# A minibinder against homogentisate 1,2-dioxygenase

The target was homogentisate 1,2-dioxygenase from Alphaproteobacteria.

Target sequence: MAAWASPGDRVAATDVAGLPAAMLAIGEAARVKLLPTPAVRYPLRPEKPGGSVSFGGLVRLHVSAPGTYRIALGSGAWIDLVAEGKAVASTAHGHGPDCSGIRKMVDFPLETGDYTLQIAANGADAITVLAVKLP

Starting binder sequence: MLTPDERLLRALEERGVRDVRSLEDALAVLEEARKSPELSNFYNLLRRAYDRGDRRALLEVAQYTIDYLRGRA

Predicted structure:
Amino acid sequence: MAAWASPGDRVAATDVAGLPAAMLAIGEAARVKLLPTPAVRYPLRPEKPGGSVSFGGLVRLHVSAPGTYRIALGSGAWIDLVAEGKAVASTAHGHGPDCSGIRKMVDFPLETGDYTLQIAANGADAITVLAVKLP
Amino acid sequence: MLTPDERLLRALEERGVRDVRSLEDALAVLEEARKSPELSNFYNLLRRAYDRGDRRALLEVAQYTIDYLRGRA
């Protein structure tokens, strides 16, 4: 699947109430429009919030099968996956392959259910994101 | 052999920067980020903080850049 090369457009939510309109589909890359960080009401305060000079936002993931999921990002933004007010511990992270356009990848062990992907400390008002289930 | 991230960290250390403790340290990080396409996210943040005179943001983002290069962020 060449999903990373053909992202659809999305607009991030600024609070939990906006999440139903801000879904990220597993397996489909999205170019996510972000908002100035002060406008975002994060359910869990990011460790690297980036201050007033940065952009961020919230999107929702629905996980239909337990497993390890990889979140690939087009920049070195800070992310957390949050469920029930707690961040999921990641099991691996790294920078993407050279020349791929992927700048950060983070792996999370997830159960079925809904998660909030918190995006913080981005230097531009948009970021490409792809979530995939690893084999 | 040094990865690109390790080379950038080494360059900062040669300038006397291991962690950001001063404006001078943060400006060194800004300069290295300017030269490094893989740090464009951080350069954008650092440059914006610098242009706005936001010293707190400049110091915080500079430290985040170092943490990112170390694989901690």

All structures and effects on binding described here came from computational prediction, and none was measured in a laboratory.

## Helix 4 and the tail

The first candidate made the replacement Y64T in the starting binder, which served as the reference. In helix 4, Tyr64 lay against the target's Lys48 and Ala121 and hydrogen-bonded to its backbone at Gly76 and Trp78. With Y64T, predicted binding suffered badly. The binder could not be placed reliably, probably because threonine was too short to supply either the ring's packing or its distant hydroxyl.

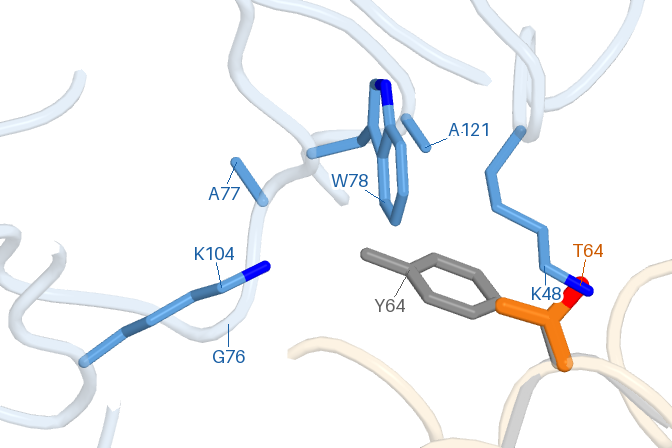
Y64T overlaid on the reference pose, with the old side chain gray, the new one orange and target residues, including Lys48, Gly76 and Trp78, blue. These views use one predicted model apiece and draw its polar contacts as dashes; a bond that most other predictions lack is treated as absent in the text.

R72L changed the binder's tail loop, where Arg72 only grazed the target's Trp78. This candidate's modelled engagement remained about steady. Leucine merely brushed the target's His93, suggesting that neither side chain contributed much, and Arg72 was retained.

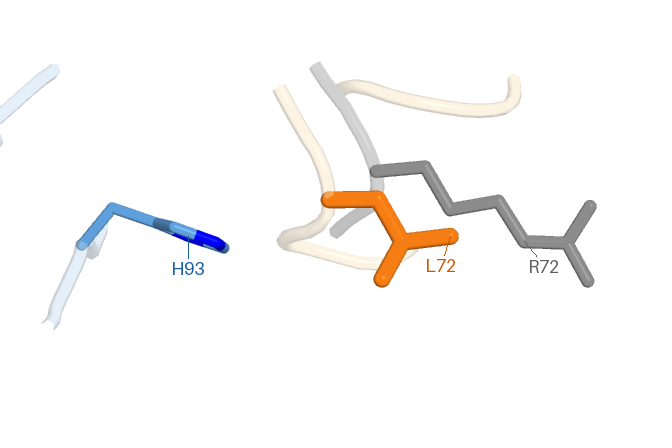
R72L beside the target's His93.

## Helices 1 and 3

D5R reversed a charge in helix 1, where Asp5 hydrogen-bonded to the target's His95. Predicted binding improved, and this candidate became the reference. Arginine bonded to the same histidine, so the contacts alone did not explain the gain, though a positive charge may have better suited a target loop that also carried Asp98.

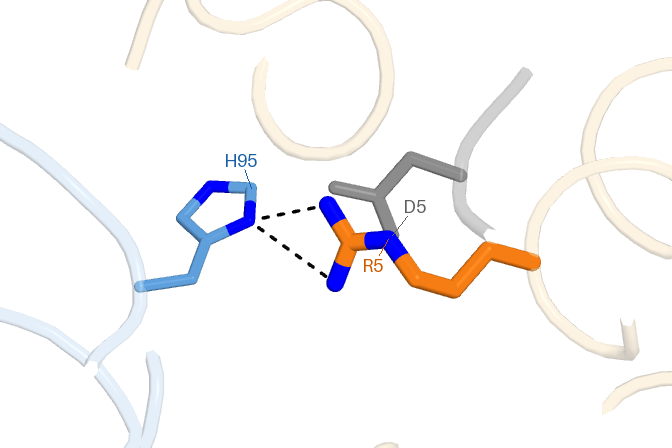
D5R beside the target's His95.

L45M replaced Leu45 of helix 3, which nestled among the target's Val53, Ser54, Asn122 and Gly123. Computed binding was essentially unaffected, and leucine stayed. Methionine kept those partners and added Ala121, while the binder's Asn41 and Arg52 lost touch with the target's Asn122 and Val53, respectively. A flexible hydrophobic chain appeared to be an adequate substitute.

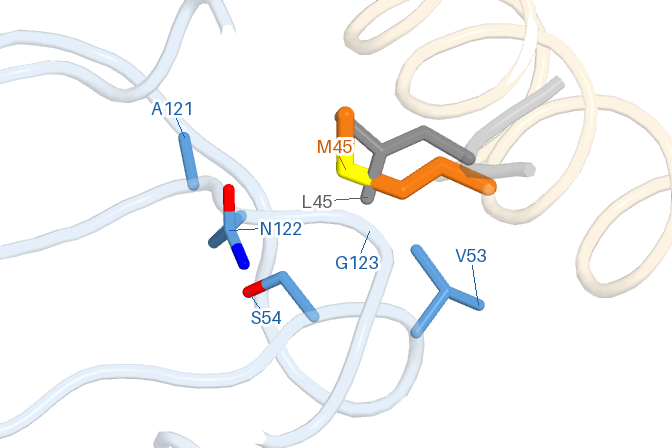
L45M among the target's Val53, Ser54 and Ala121 to Gly123.

## The tail and the target's strands

A73R lengthened the binder's terminal residue, Ala73, which touched the target's Trp78. Modelled engagement intensified, and A73R joined D5R in the reference. Arginine lay along the target's Trp78, His93 and Val106, hydrogen-bonded to Ser90 and the Ile79 backbone, and bonded to Lys104 through its own backbone. The binder's Tyr64 and Tyr68 also reached that lysine, although Tyr68 gave up contacts with the target's Gly76 and His95. The gain plausibly came from a long chain covering the strand surface and ending in hydrogen-bond donors.

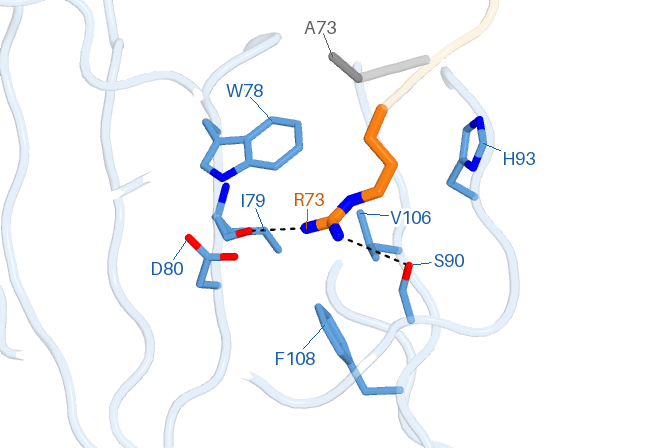
A73R with the target's Trp78, Ile79, Ser90, His93 and Val106.

## Helix 3 and the target's loops

N41W replaced the binder's Asn41, which hydrogen-bonded to the target's Ser75 and the backbone of Ala121 and Gly123, and touched Asn122. Relative to the reference, predicted binding deteriorated. Tryptophan rested against the target's Ser75 and Gly76 without those bonds, and the binder's Phe42 lost its contact with that glycine. Added bulk seemed a poor trade for polar contacts.

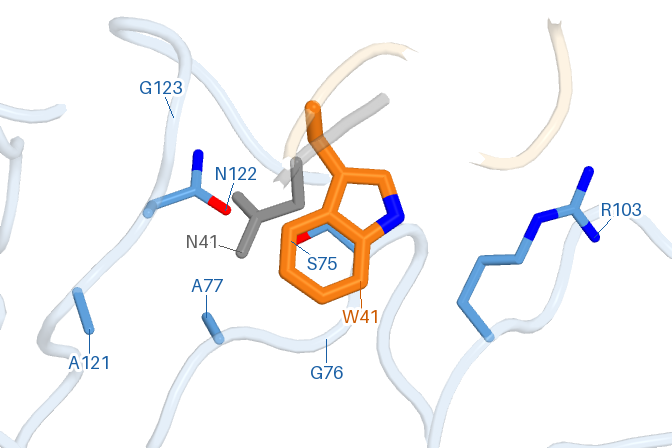
N41W near the target's Ser75, Gly76 and Ala121 to Gly123.

L45N put an amide where the binder's Leu45 met the target's Val53, Ser54, Asn122 and Gly123. Computed binding suffered severely. No dependable binding arrangement emerged, suggesting that similar size could not make up for lost hydrophobic character.

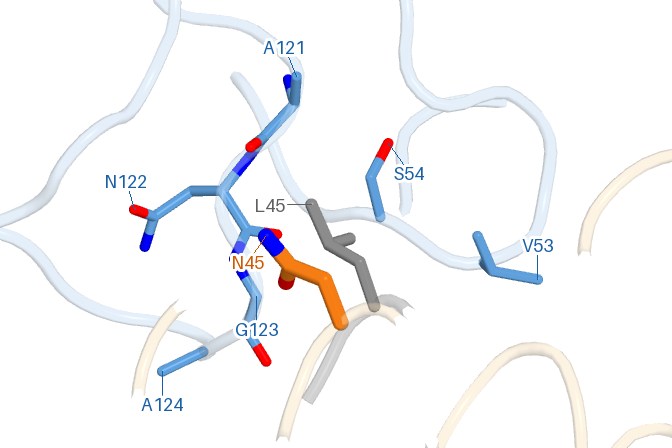
L45N overlaid on the reference pose near the target's Val53, Ser54 and Asn122.

N41Y placed a phenol ring where the binder's Asn41 bonded to the target's Ser75, Ala121 and Gly123. The candidate's modelled engagement faded sharply. Its placement was too uncertain for contacts to be read, but tyrosine, like tryptophan, was probably too large for this spot.

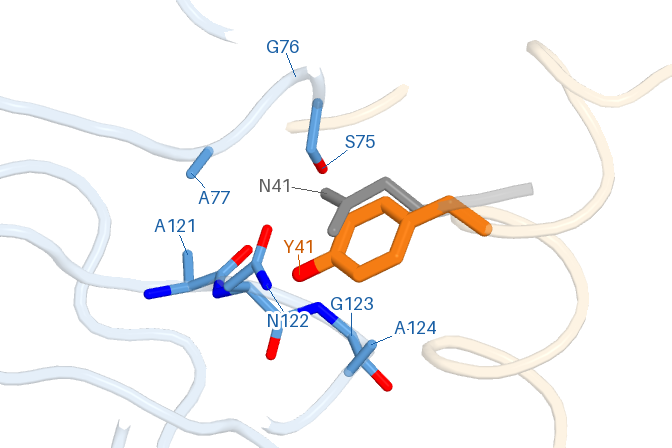
N41Y overlaid on the reference pose near the target's Ser75, Ala121 and Gly123.

L45P exchanged the binder's Leu45, which bridged the target's Val53 and Asn122 loops, for proline. Against the reference, predicted binding deteriorated greatly. No trustworthy complex resulted. Proline lacks a backbone hydrogen-bond donor and may have distorted helix 3 as well as removing leucine's packing.

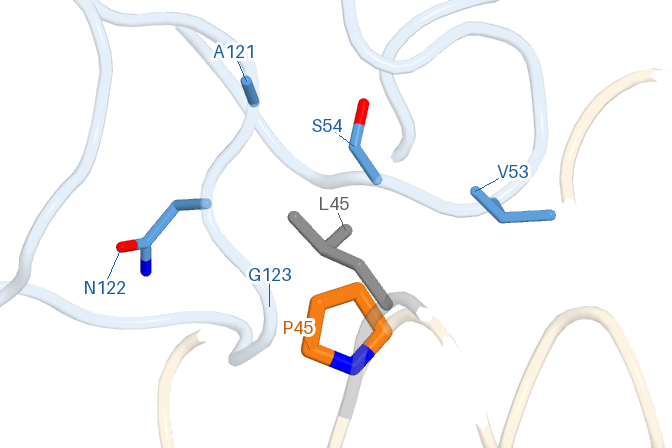
L45P overlaid on the reference pose near the target's Val53, Asn122 and Gly123.

## The terminal residue

R73L removed the charge of the binder's Arg73, whose target partners were Trp78, Ile79, Ser90, His93, Lys104 and Val106. Computed binding suffered, so arginine stayed. Leucine kept only Trp78 and bonded through its backbone to the target's His95, while the binder's Asn41 also lost contacts. Arginine's advantage over both alanine and leucine pointed to its reach and polar tip.

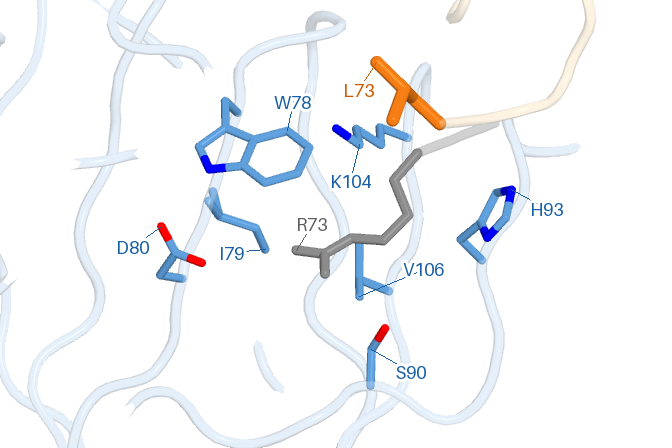
R73L with the target's Trp78, Ile79, Ser90 and His93.

## The middle of helix 3

L45D introduced a carboxylate where the binder's Leu45 touched the target's Val53, Ser54, Asn122 and Gly123. Modelled engagement fell steeply. The binder found no reliable position, possibly because burying a charge beside Val53 cost too much in lost hydration.

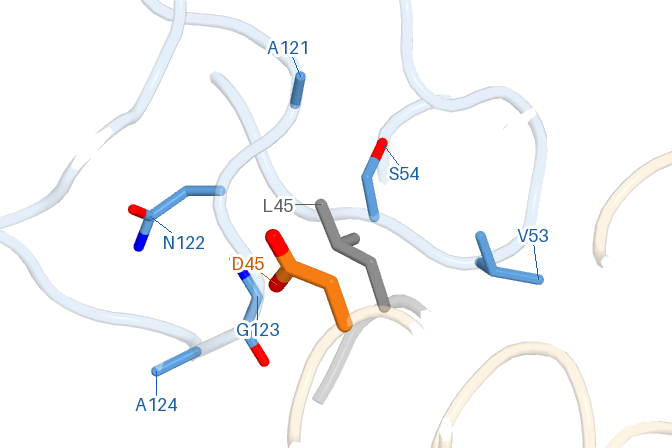
L45D overlaid on the reference pose near the target's Val53, Ser54 and Gly123.

L45F set an aromatic ring in the space Leu45 filled between the same target loops. Compared with the reference, predicted binding was far poorer. The complex could not be modelled with confidence. Since methionine had been tolerated, the likely trouble was the ring's width and rigidity.

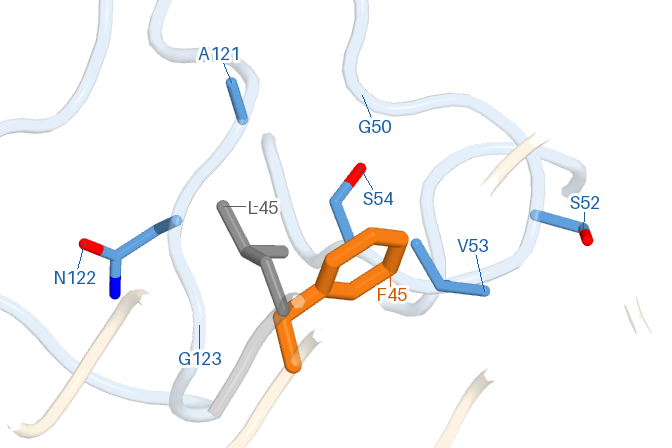
L45F overlaid on the reference pose near the target's Ser52, Val53 and Asn122.

L45Q offered those loops a flexible polar chain in place of the binder's Leu45. Computed binding suffered heavily, and the reference kept leucine. No convincing placement appeared. Glutamine resembles methionine in length, so polarity was the more plausible cause.

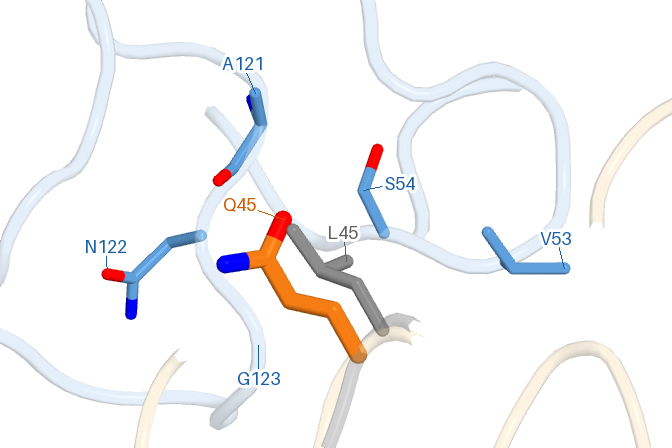
L45Q overlaid on the reference pose near the target's Val53, Ser54 and Asn122.

## Charged and polar positions on the helices

D67L replaced Asp67 of helix 4, which formed a salt bridge with the target's Lys48. This candidate's modelled engagement faded, and it was set aside. Leucine still touched the lysine but could not pair with its charge, which probably accounted for the loss.

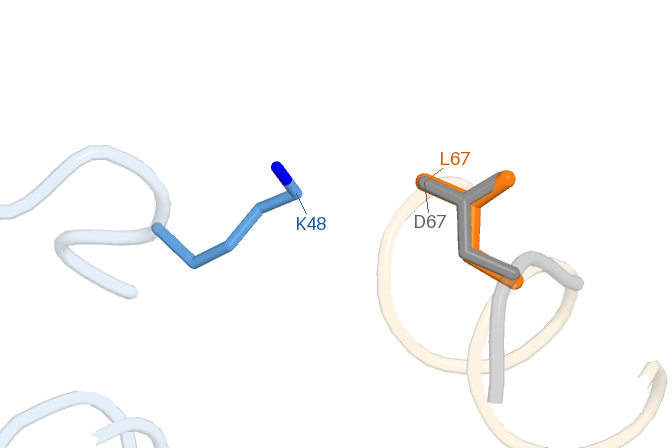
D67L beside the target's Lys48.

R15L altered Arg15 of helix 1, which had no consistent contact with the target. Predicted binding persisted roughly unchanged, and the reference stood. Leucine likewise found no steady partner, and shifts in contacts elsewhere appeared to have little net effect.

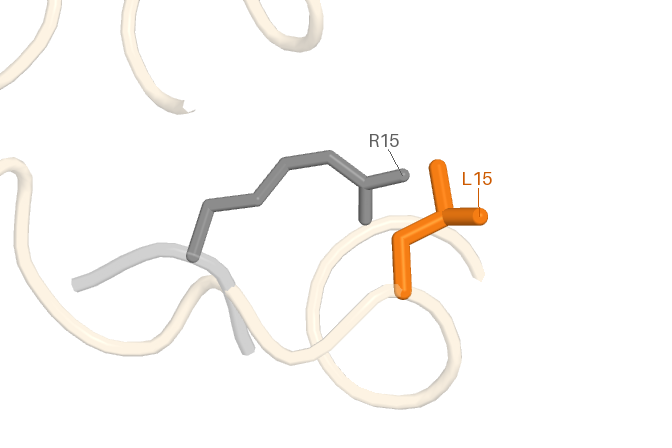
R15L with the reference binder overlaid on the candidate's pose and no target residue near enough to draw.

N41S shortened Asn41 of helix 3, which bonded to the target's Ser75, Ala121 and Gly123 and leaned on Asn122. Predicted binding improved greatly, making this candidate the reference. Serine hydrogen-bonded to Asn122 and the Gly123 backbone. The binder's Asn44 gained a bond to that backbone too, and its Arg5 regained contact with the target's His95, while its Ala57 and Tyr64 lost some packing. Given the results with aromatic rings, a small polar residue may have let helix 3 settle more comfortably against the loop.

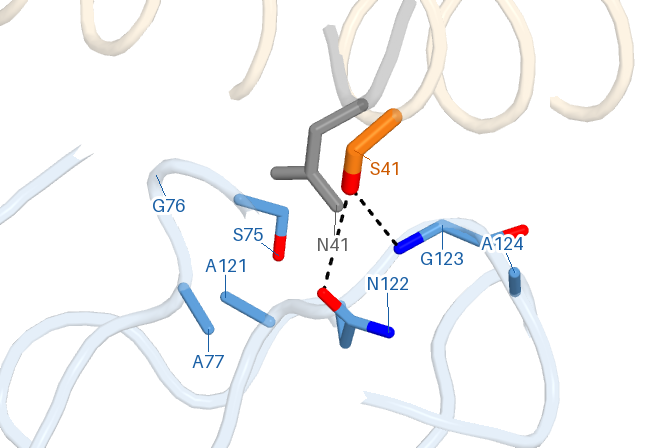
N41S near the target's Ser75, Asn122 and Gly123.

## The whole interface

The best design was D5R/N41S/A73R, predicted to bind far better than the starting binder, with a confidently modelled interface.

Final binder sequence: MLTPRERLLRALEERGVRDVRSLEDALAVLEEARKSPELSSFYNLLRRAYDRGDRRALLEVAQYTIDYLRGRR

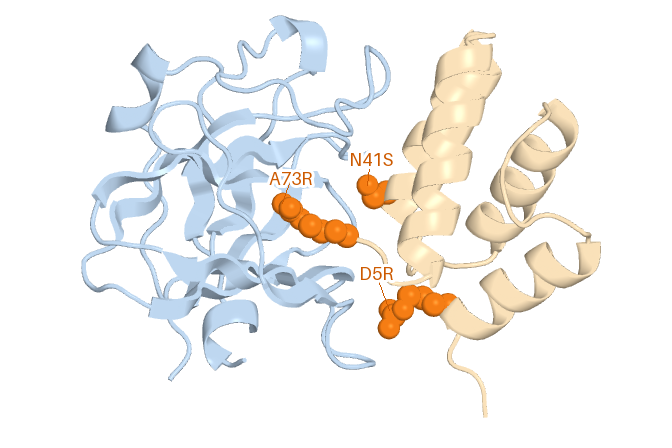
The final complex, with the target pale blue, the binder pale orange and the D5R/N41S/A73R side chains as orange spheres.

On helix 3, the predictions favored a small hydrogen-bonding residue, serine, at position 41 facing the target's Asn122 and Gly123, and leucine or methionine at 45 beside the target's Val53. The binder's Asn44, Arg48 and Arg52 added bonds to the backbone of these loops but were never varied.

On helix 4, they favored Tyr64 reaching the target's backbone at Gly76 and Trp78, alongside the untested Tyr68. Aspartate was preferred to leucine at 67, although its salt bridge was not among the final contacts. Arginine was favored at binder positions 5 and 73, which in the final model paired with the target's Asp98 and Asp80, respectively. Positions 15 and 72 tolerated leucine without benefit.

The predictions argued against large aromatics at binder position 41, against polar residues, aspartate, proline or phenylalanine at 45, against shortening Tyr64, and against trading the charges at 67 or 73 for hydrophobic contact alone.